A leucine on a helix, lying beside a largely hydrophobic strand, was the landmark of this site. The target was a polymerase nucleotidyl transferase domain-containing protein from Pseudomonadota, possibly a single domain of it, and the binder was a 112-residue nanobody.

Target sequence: MRAEQSIWFAAFRSELEAWAFRSPLVNGLLIVGSYGRGVPRPDSDIDVMIISQRPEELLTRNDWLELFGHPERIMQETWGVVQSLRVQYLRGPEVEFTVGSPQWVALPLDDGTRKVLQGGALLIYDGLGGAVLKALTASQVSPA

Starting nanobody: EVQLVESGGGLVQAGGSLRLSCVASGITYRFGVRAWYRQPPGNERDWVATIFRSLTEYADSVKGRFTVSRDNAKNTLYLQMNSLEPEDTATYYCWDFHRRIWGQGTLVTVSS

The predicted pose of the binder on its target:
């Protein structure tokens, strides 16, 4: 990871954490993908999984995207029961914010959820009484 | 370099107690999820306990007997094991969910 990339990510992670603790719309938050594994390439996107009891309300309010920088481009995508906002930040990386309901972490884990969590995750916030932590634990496969 | 080192294992009589430690080095983000696993002789690694901040989870087989805790200033994870049974005999490993690394393990033997 380049020094500028690492500095941007550290500030981003700190702001995500602060936002998650203060926002009633954020009930769980993880960084997944290559950043969730701690091995991003210089051109890696940041992948964020947000769990919200009111995902539509979070998705229709774009004001929180500005907490992390200046969005140059925002694109919304739908993936079954989850939706994502793909954001290119000015002088920053592309960030994909995926938003789902608490059902995304319900046990027994959906195969899609298991694959995402097994791929590596940095848990930032669990506001569901440990349900996100329990899902992350259940996703573990013993590494060789 | 990132490293986890377990200690505190040994031989103990059934009904006894032990406290395991896992010291992390080279991990700069100290608030991530950590866990204890154990590998009984000739068996697969089994999950024991997980901790994130103040949240804890335990395998049913150890609930009420084992307590996981952490000291973030020392970057150290603990496992207090009480009322030990022969079935608790295993090599105990700590695991860091972010860096996806294991320690080398510490052996706990519980004799009847």

All structures and outcomes here were computed, with each effect judged by how a prediction model rated the interface, and none was measured. Residues are numbered sequentially along each chain, not by an antibody scheme.

That leucine was the target's L133, and the strand ran from L122 to D126. In the starting design, which served as the first baseline, the nanobody's CDR2 covered L133 and much of the strand. CDR1 reached the target's R13 and L122, while CDR3 spanned from the loop around G36 to the helix carrying L136, T137 and Q140.

The first variant, T50→V in CDR2, ranked lower than the baseline. Threonine had packed against the target's L133 and hydrogen-bonded to its T137. Valine, similar in shape but lacking a hydroxyl, touched both without making the bond, which was the likely cost. The substitution was dropped.

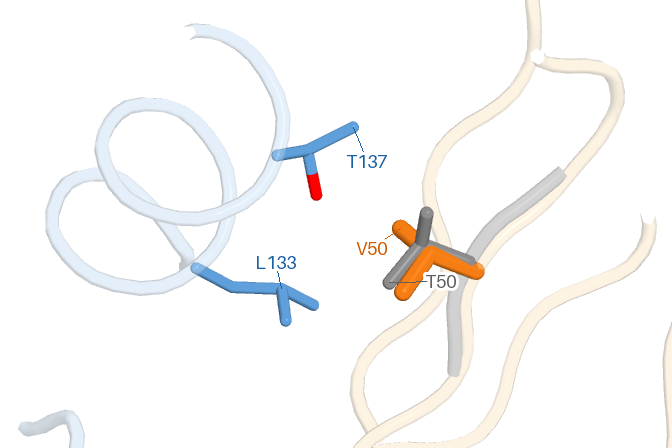
T50→V beside L133 and T137, with the old side chain in gray, the new one in orange and target residues in blue. Throughout, dashed lines are the polar contacts of just the one model drawn; the discussion ignores those that don't recur across predictions.

L55→Y/R100→F gave a much poorer predicted binder. In CDR2, L55 had rested on the target's D126, and in CDR3, R100 had only grazed the target's Q118–G120. With aromatic rings at both positions, the nanobody could not be placed reliably, and neither substitution could be blamed individually.

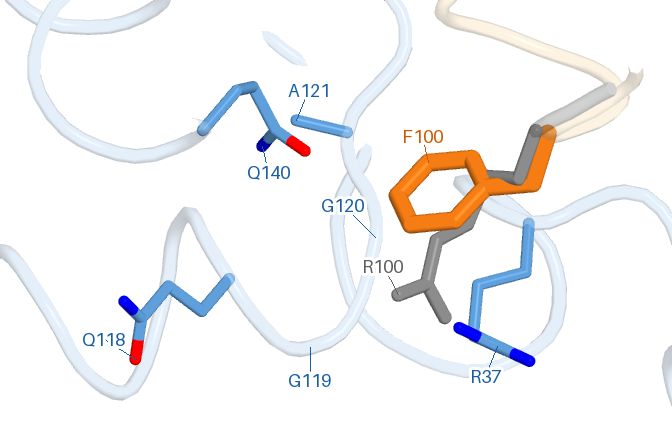
R100→F with the target's R37, Q118–A121 and Q140.

Y29→R/R100→Y also ranked far lower. The ring of Y29, in CDR1, had lain against the target's R13 and L122, so an arginine there may have brought like charges together. However, the nanobody's R100 was replaced as well, and no trustworthy complex emerged to separate the effects.

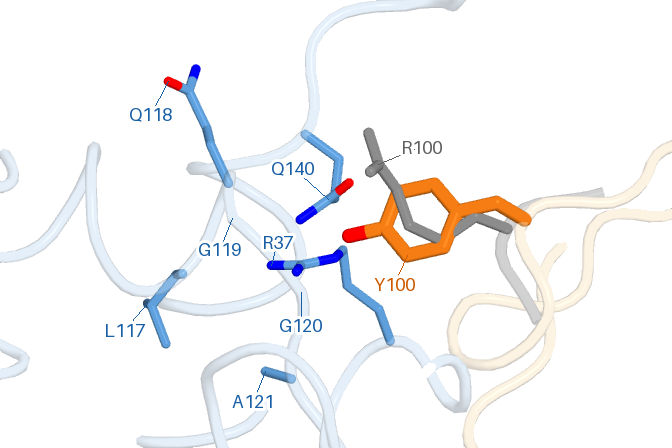
R100→Y with the target's R37, L117–A121 and Q140.

F52→I/R100→S was expected to be a far weaker binder. The CDR2 residue F52 had covered the target strand from L123 to D126, along with L133. Isoleucine kept the hydrophobicity without the broad, flat face, while serine removed the length and charge at position 100. Either could explain why the binding mode became uncertain, and the starting design remained the baseline.

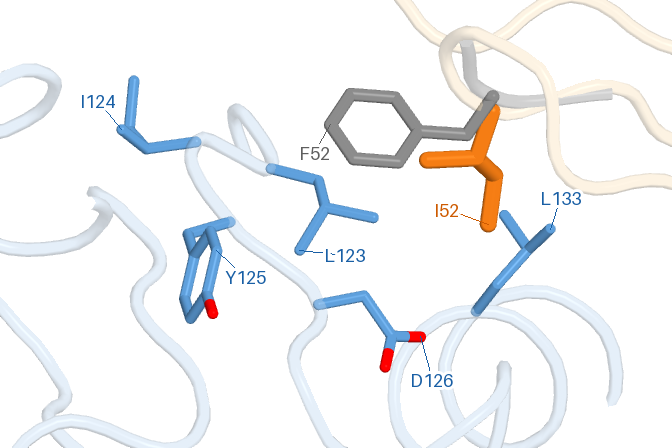
F52→I laid onto the baseline pose, with the target's L123–D126 and L133.

G32→A/H98→N ranked higher and became the baseline. Position 32, in CDR1, had no consistent target contact as either residue. In CDR3, asparagine preserved the histidine's hydrogen bond to the backbone of the target's G36 and its packing on L122, but no longer packed against G36 or R37. A smaller polar group may have suited this loop, or alanine may have steadied CDR1, but the two were not tested apart.

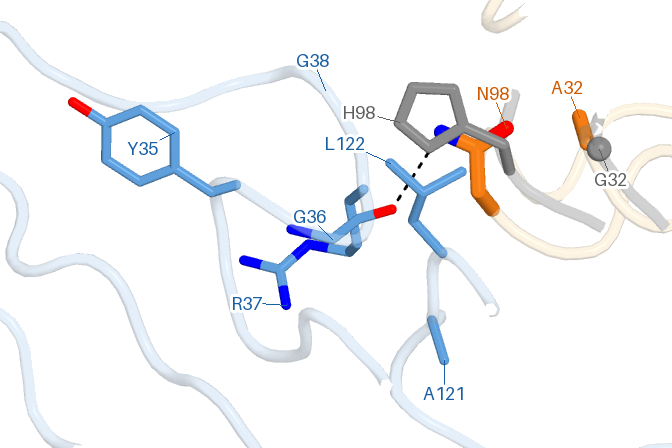
H98→N, from the G32→A/H98→N variant, with the target's Y35–G38, A121 and L122.

With R53→S in CDR2, the nanobody was a poorer predicted binder. Arginine had formed a salt bridge with the target's E17, packed on F21 and hydrogen-bonded to the backbone of I124. Serine, short and neutral, kept none of this. The nanobody's Y29, R30 and F31 all gained contacts with E17, including a salt bridge from R30, but these apparently did not compensate.

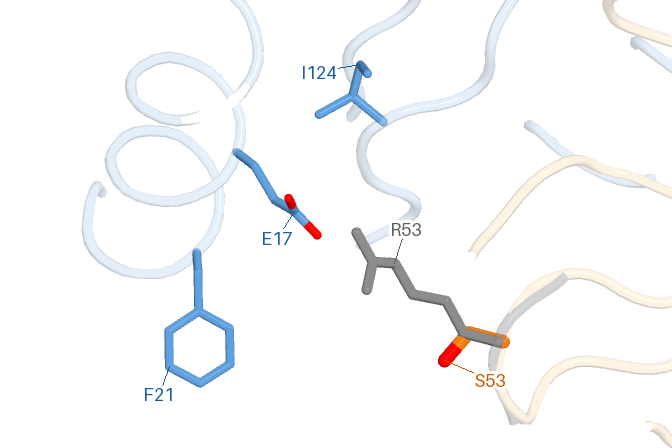
R53→S with the target's E17, F21 and I124.

Y29→G/F52→T ranked far below the baseline. The nanobody's Y29 had been packing on the target's R13, L122 and I124, and its F52 on the strand and L133. Removing both rings probably stripped away too much packing surface, and the model found no convincing placement.

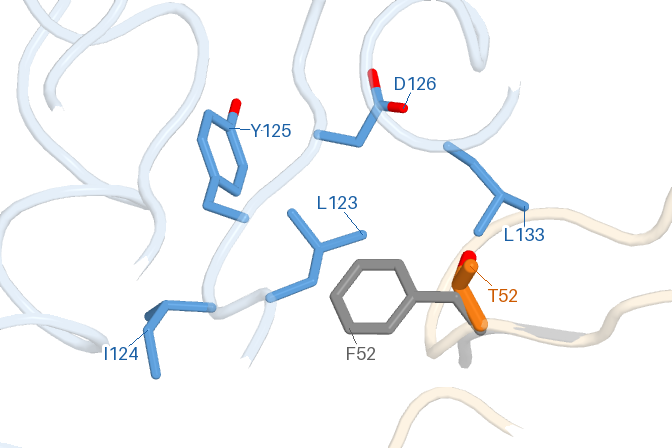
F52→T laid onto the baseline pose, with the target's L123–D126 and L133.

F52→H/L55→I was expected to be a weaker binder. Histidine hydrogen-bonded to the backbone of the target's L123 and still touched L123 and L133, but lost the packing along I124–D126. Isoleucine at position 55 met L133 instead of D126, and the nanobody's F31 gained contacts with the target's R13, L122 and I124. Reduced coverage by the more polar ring was a plausible cause, though the change at 55 may have contributed.

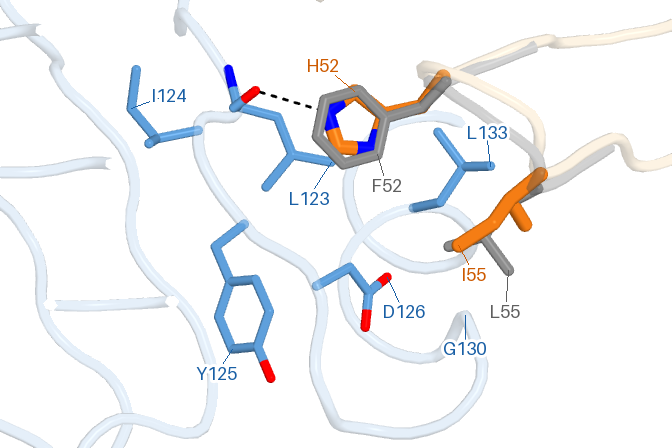
F52→H/L55→I with the target's L123–D126, G130 and L133.

E57→L, in CDR2, produced a much better predicted binder and was carried forward. Both side chains packed against the target's L133 and K134, so the difference presumably lay in their chemistry. Glutamate had held a charge against a hydrophobic surface without forming a salt bridge to the lysine. Leucine could cover L133 and the aliphatic stem of K134 without the cost of taking water away from a carboxylate.

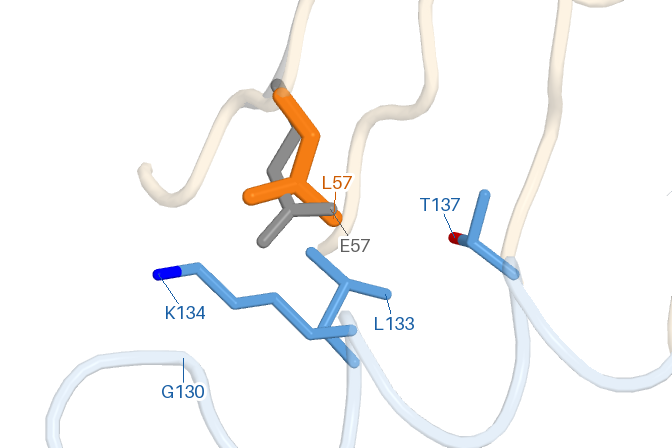
E57→L with the target's G130, L133, K134 and T137.

R100→K ranked about level with the baseline, which was retained. By this stage the nanobody's R100 was hydrogen-bonding to the backbone of the target's Q118 and packing on G120. Lysine did both and also touched G119, suggesting that either long, positive side chain could serve this loop.

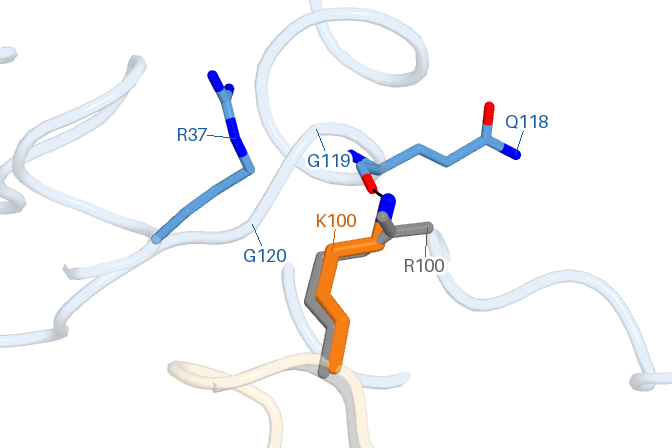
R100→K with the target's R37 and Q118–G120.

The variant F52→Y/L55→I ranked lower. Tyrosine made hydrogen bonds to the target backbone at L123, I124 and Y125, but its packing shrank to L123 and L133, and the nanobody's R53 lost its own bond to I124. Isoleucine moved from the target's D126 to G130 and L133. The new hydroxyl may have competed with R53, although L55→I again prevented a clean attribution.

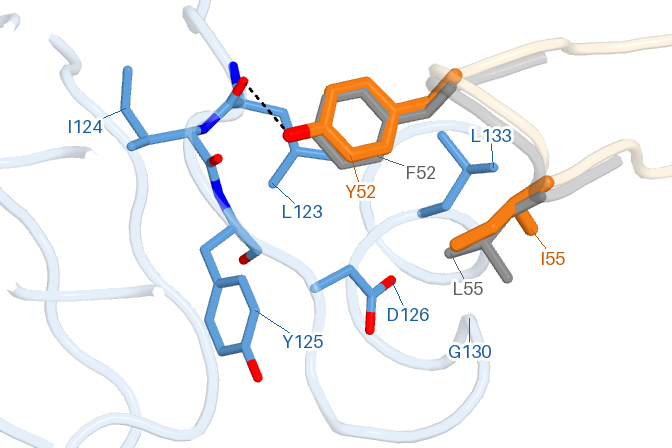
F52→Y/L55→I with the target's L123–D126, G130 and L133.

Shrinking a CDR3 side chain with F97→L gave a poorer predicted binder. Phenylalanine had lain across the target's L136, T137 and Q140, whereas leucine missed T137. The nanobody's V33 also lost contact with the target's L136, and its R100 with G120, so the ring may have supported the fit of its neighbours as well.

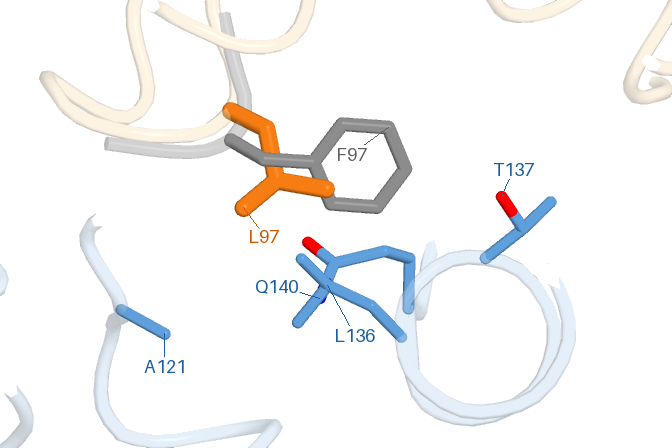
F97→L with the target's A121, L136, T137 and Q140.

F52→M was expected to be a much weaker binder, and no dependable complex was obtained. This substitution, made alone, isolated position 52. Methionine is hydrophobic and of comparable size, which suggested that the target strand and L133 favored the rigid, flat shape of phenylalanine in particular.

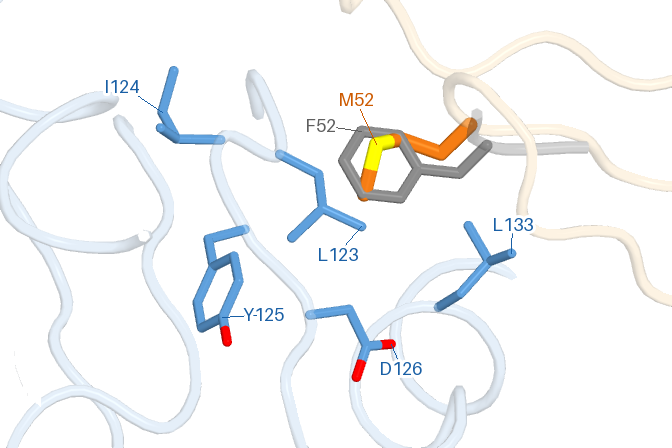
F52→M with the target's L123–D126 and L133.

N98→S ranked higher and took over as the baseline. Like asparagine, serine hydrogen-bonded to the backbone of the target's G36 and packed on L122. The gains appeared at the nanobody's Y29, which now hydrogen-bonded to the backbone of the target's Y35 and touched G38. The shorter side chain probably left room for the tyrosine to settle against that loop.

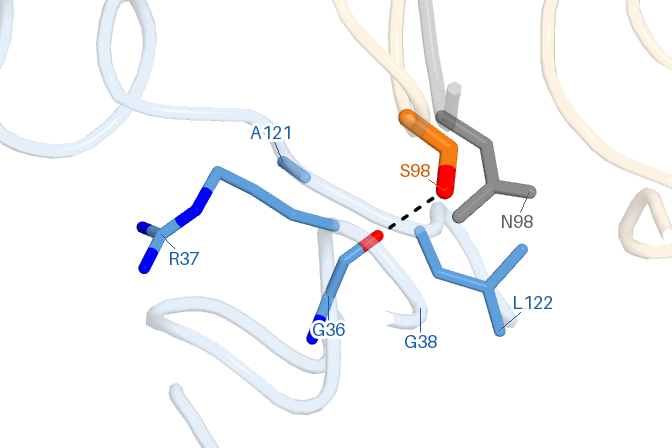
N98→S with the target's G36–G38, A121 and L122.

S98→T was a poorer predicted binder. Threonine gave up serine's contacts with the target's G36 and L122, packing on R37 and hydrogen-bonding to the backbone of A121 instead. The nanobody's Y29 lost its bond to the target's Y35. The added methyl group seemed to redirect the hydroxyl in a confined space, so serine stayed.

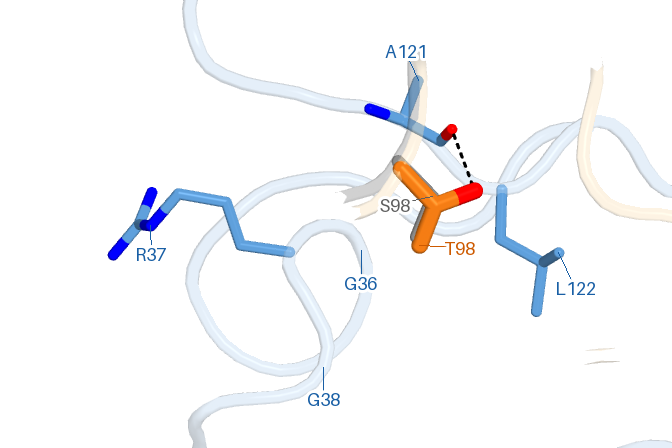
S98→T with the target's G36–G38, A121 and L122.

The charge reversal R99→E, in CDR3, ranked lower. Arginine had merely brushed the target's R37 and G38, and glutamate only brushed R37, forming no salt bridge despite its opposite charge. These slight contacts did not explain the result. The effect may have been indirect, since the nanobody's Y29 lost its hold on the target's Y35 and G38.

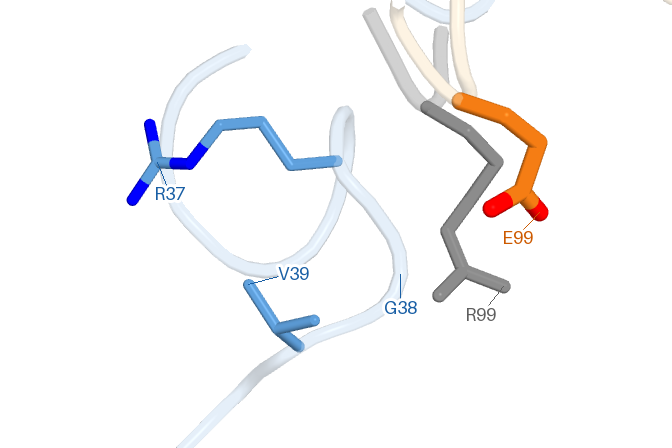
R99→E with the target's R37, G38 and V39.

T50→F was expected to be a far weaker binder, and its position on the target was left unresolved. Like valine, phenylalanine could not reproduce threonine's hydrogen bond to the target's T137. Its bulk probably also crowded the space beside L133, which would account for the larger penalty.

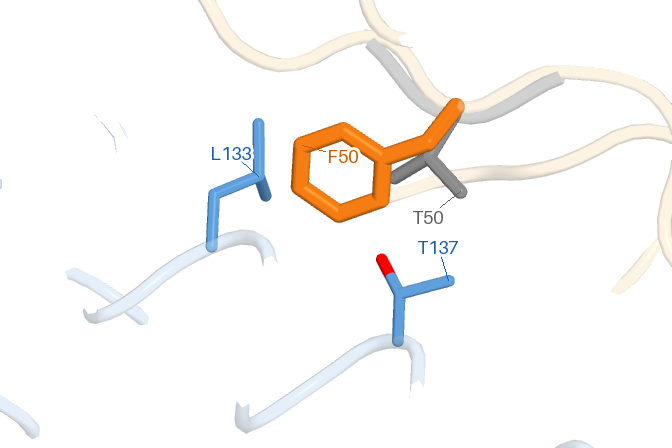
T50→F laid onto the baseline pose, with the target's L133 and T137.

R100→G ranked much lower. In this baseline, arginine had packed on the target's R37, G119 and G120 and hydrogen-bonded to the backbone of Q118. Glycine made no lasting contact and may also have loosened CDR3. Replacing R100 could therefore have contributed to the declines of the earlier paired variants, although its contacts had been slighter then.

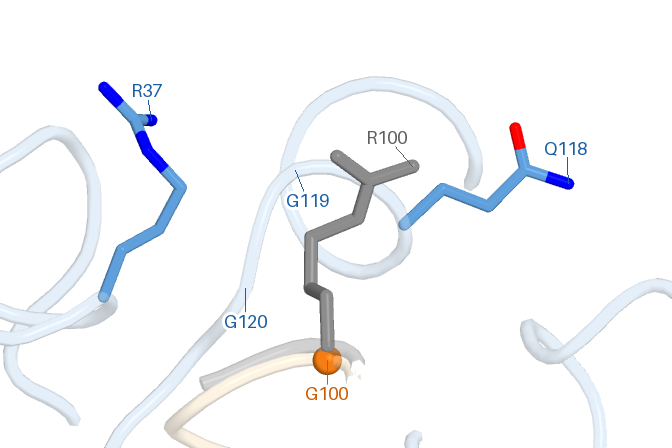
R100→G with the target's R37 and Q118–G120.

The best design overall was thus the baseline established by N98→S. It differed from the start by G32→A/E57→L/H98→S, ranked far higher, and had a confidently predicted interface.

Final nanobody: EVQLVESGGGLVQAGGSLRLSCVASGITYRFAVRAWYRQPPGNERDWVATIFRSLTLYADSVKGRFTVSRDNAKNTLYLQMNSLEPEDTATYYCWDFSRRIWGQGTLVTVSS

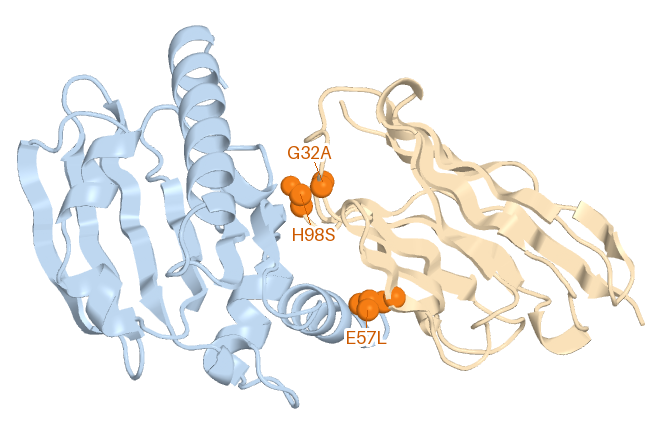
The final complex, with the target in pale blue, the nanobody in pale orange and the side chains that differ from the start as orange spheres.

Taken together, the predictions favored hydrophobic cover over the target's L133 and the neighbouring strand and helix. On the nanobody, this meant phenylalanine at 52 against the strand, leucine at 57 over L133 and K134, and phenylalanine at 97 across L136–Q140. V33, W47, L55 and W95 added packing, and Y29 bridged the target's R13, L122 and Y35–G38 region, but none of these was varied alone.

Around that core, the predictions favored polar side chains of the right reach: threonine at 50 for the target's T137, arginine at 53 for E17 and the I124 backbone, serine at 98 for the G36 backbone, and arginine or lysine at 100 for the Q118 backbone. Arginine at 99 was also preferred to glutamate. The features to avoid were an acidic side chain at 57 or 99, bulk or a missing hydroxyl at 50, branching at 98, truncation at 53 or 100, and loss of the phenyl ring at 52 or 97.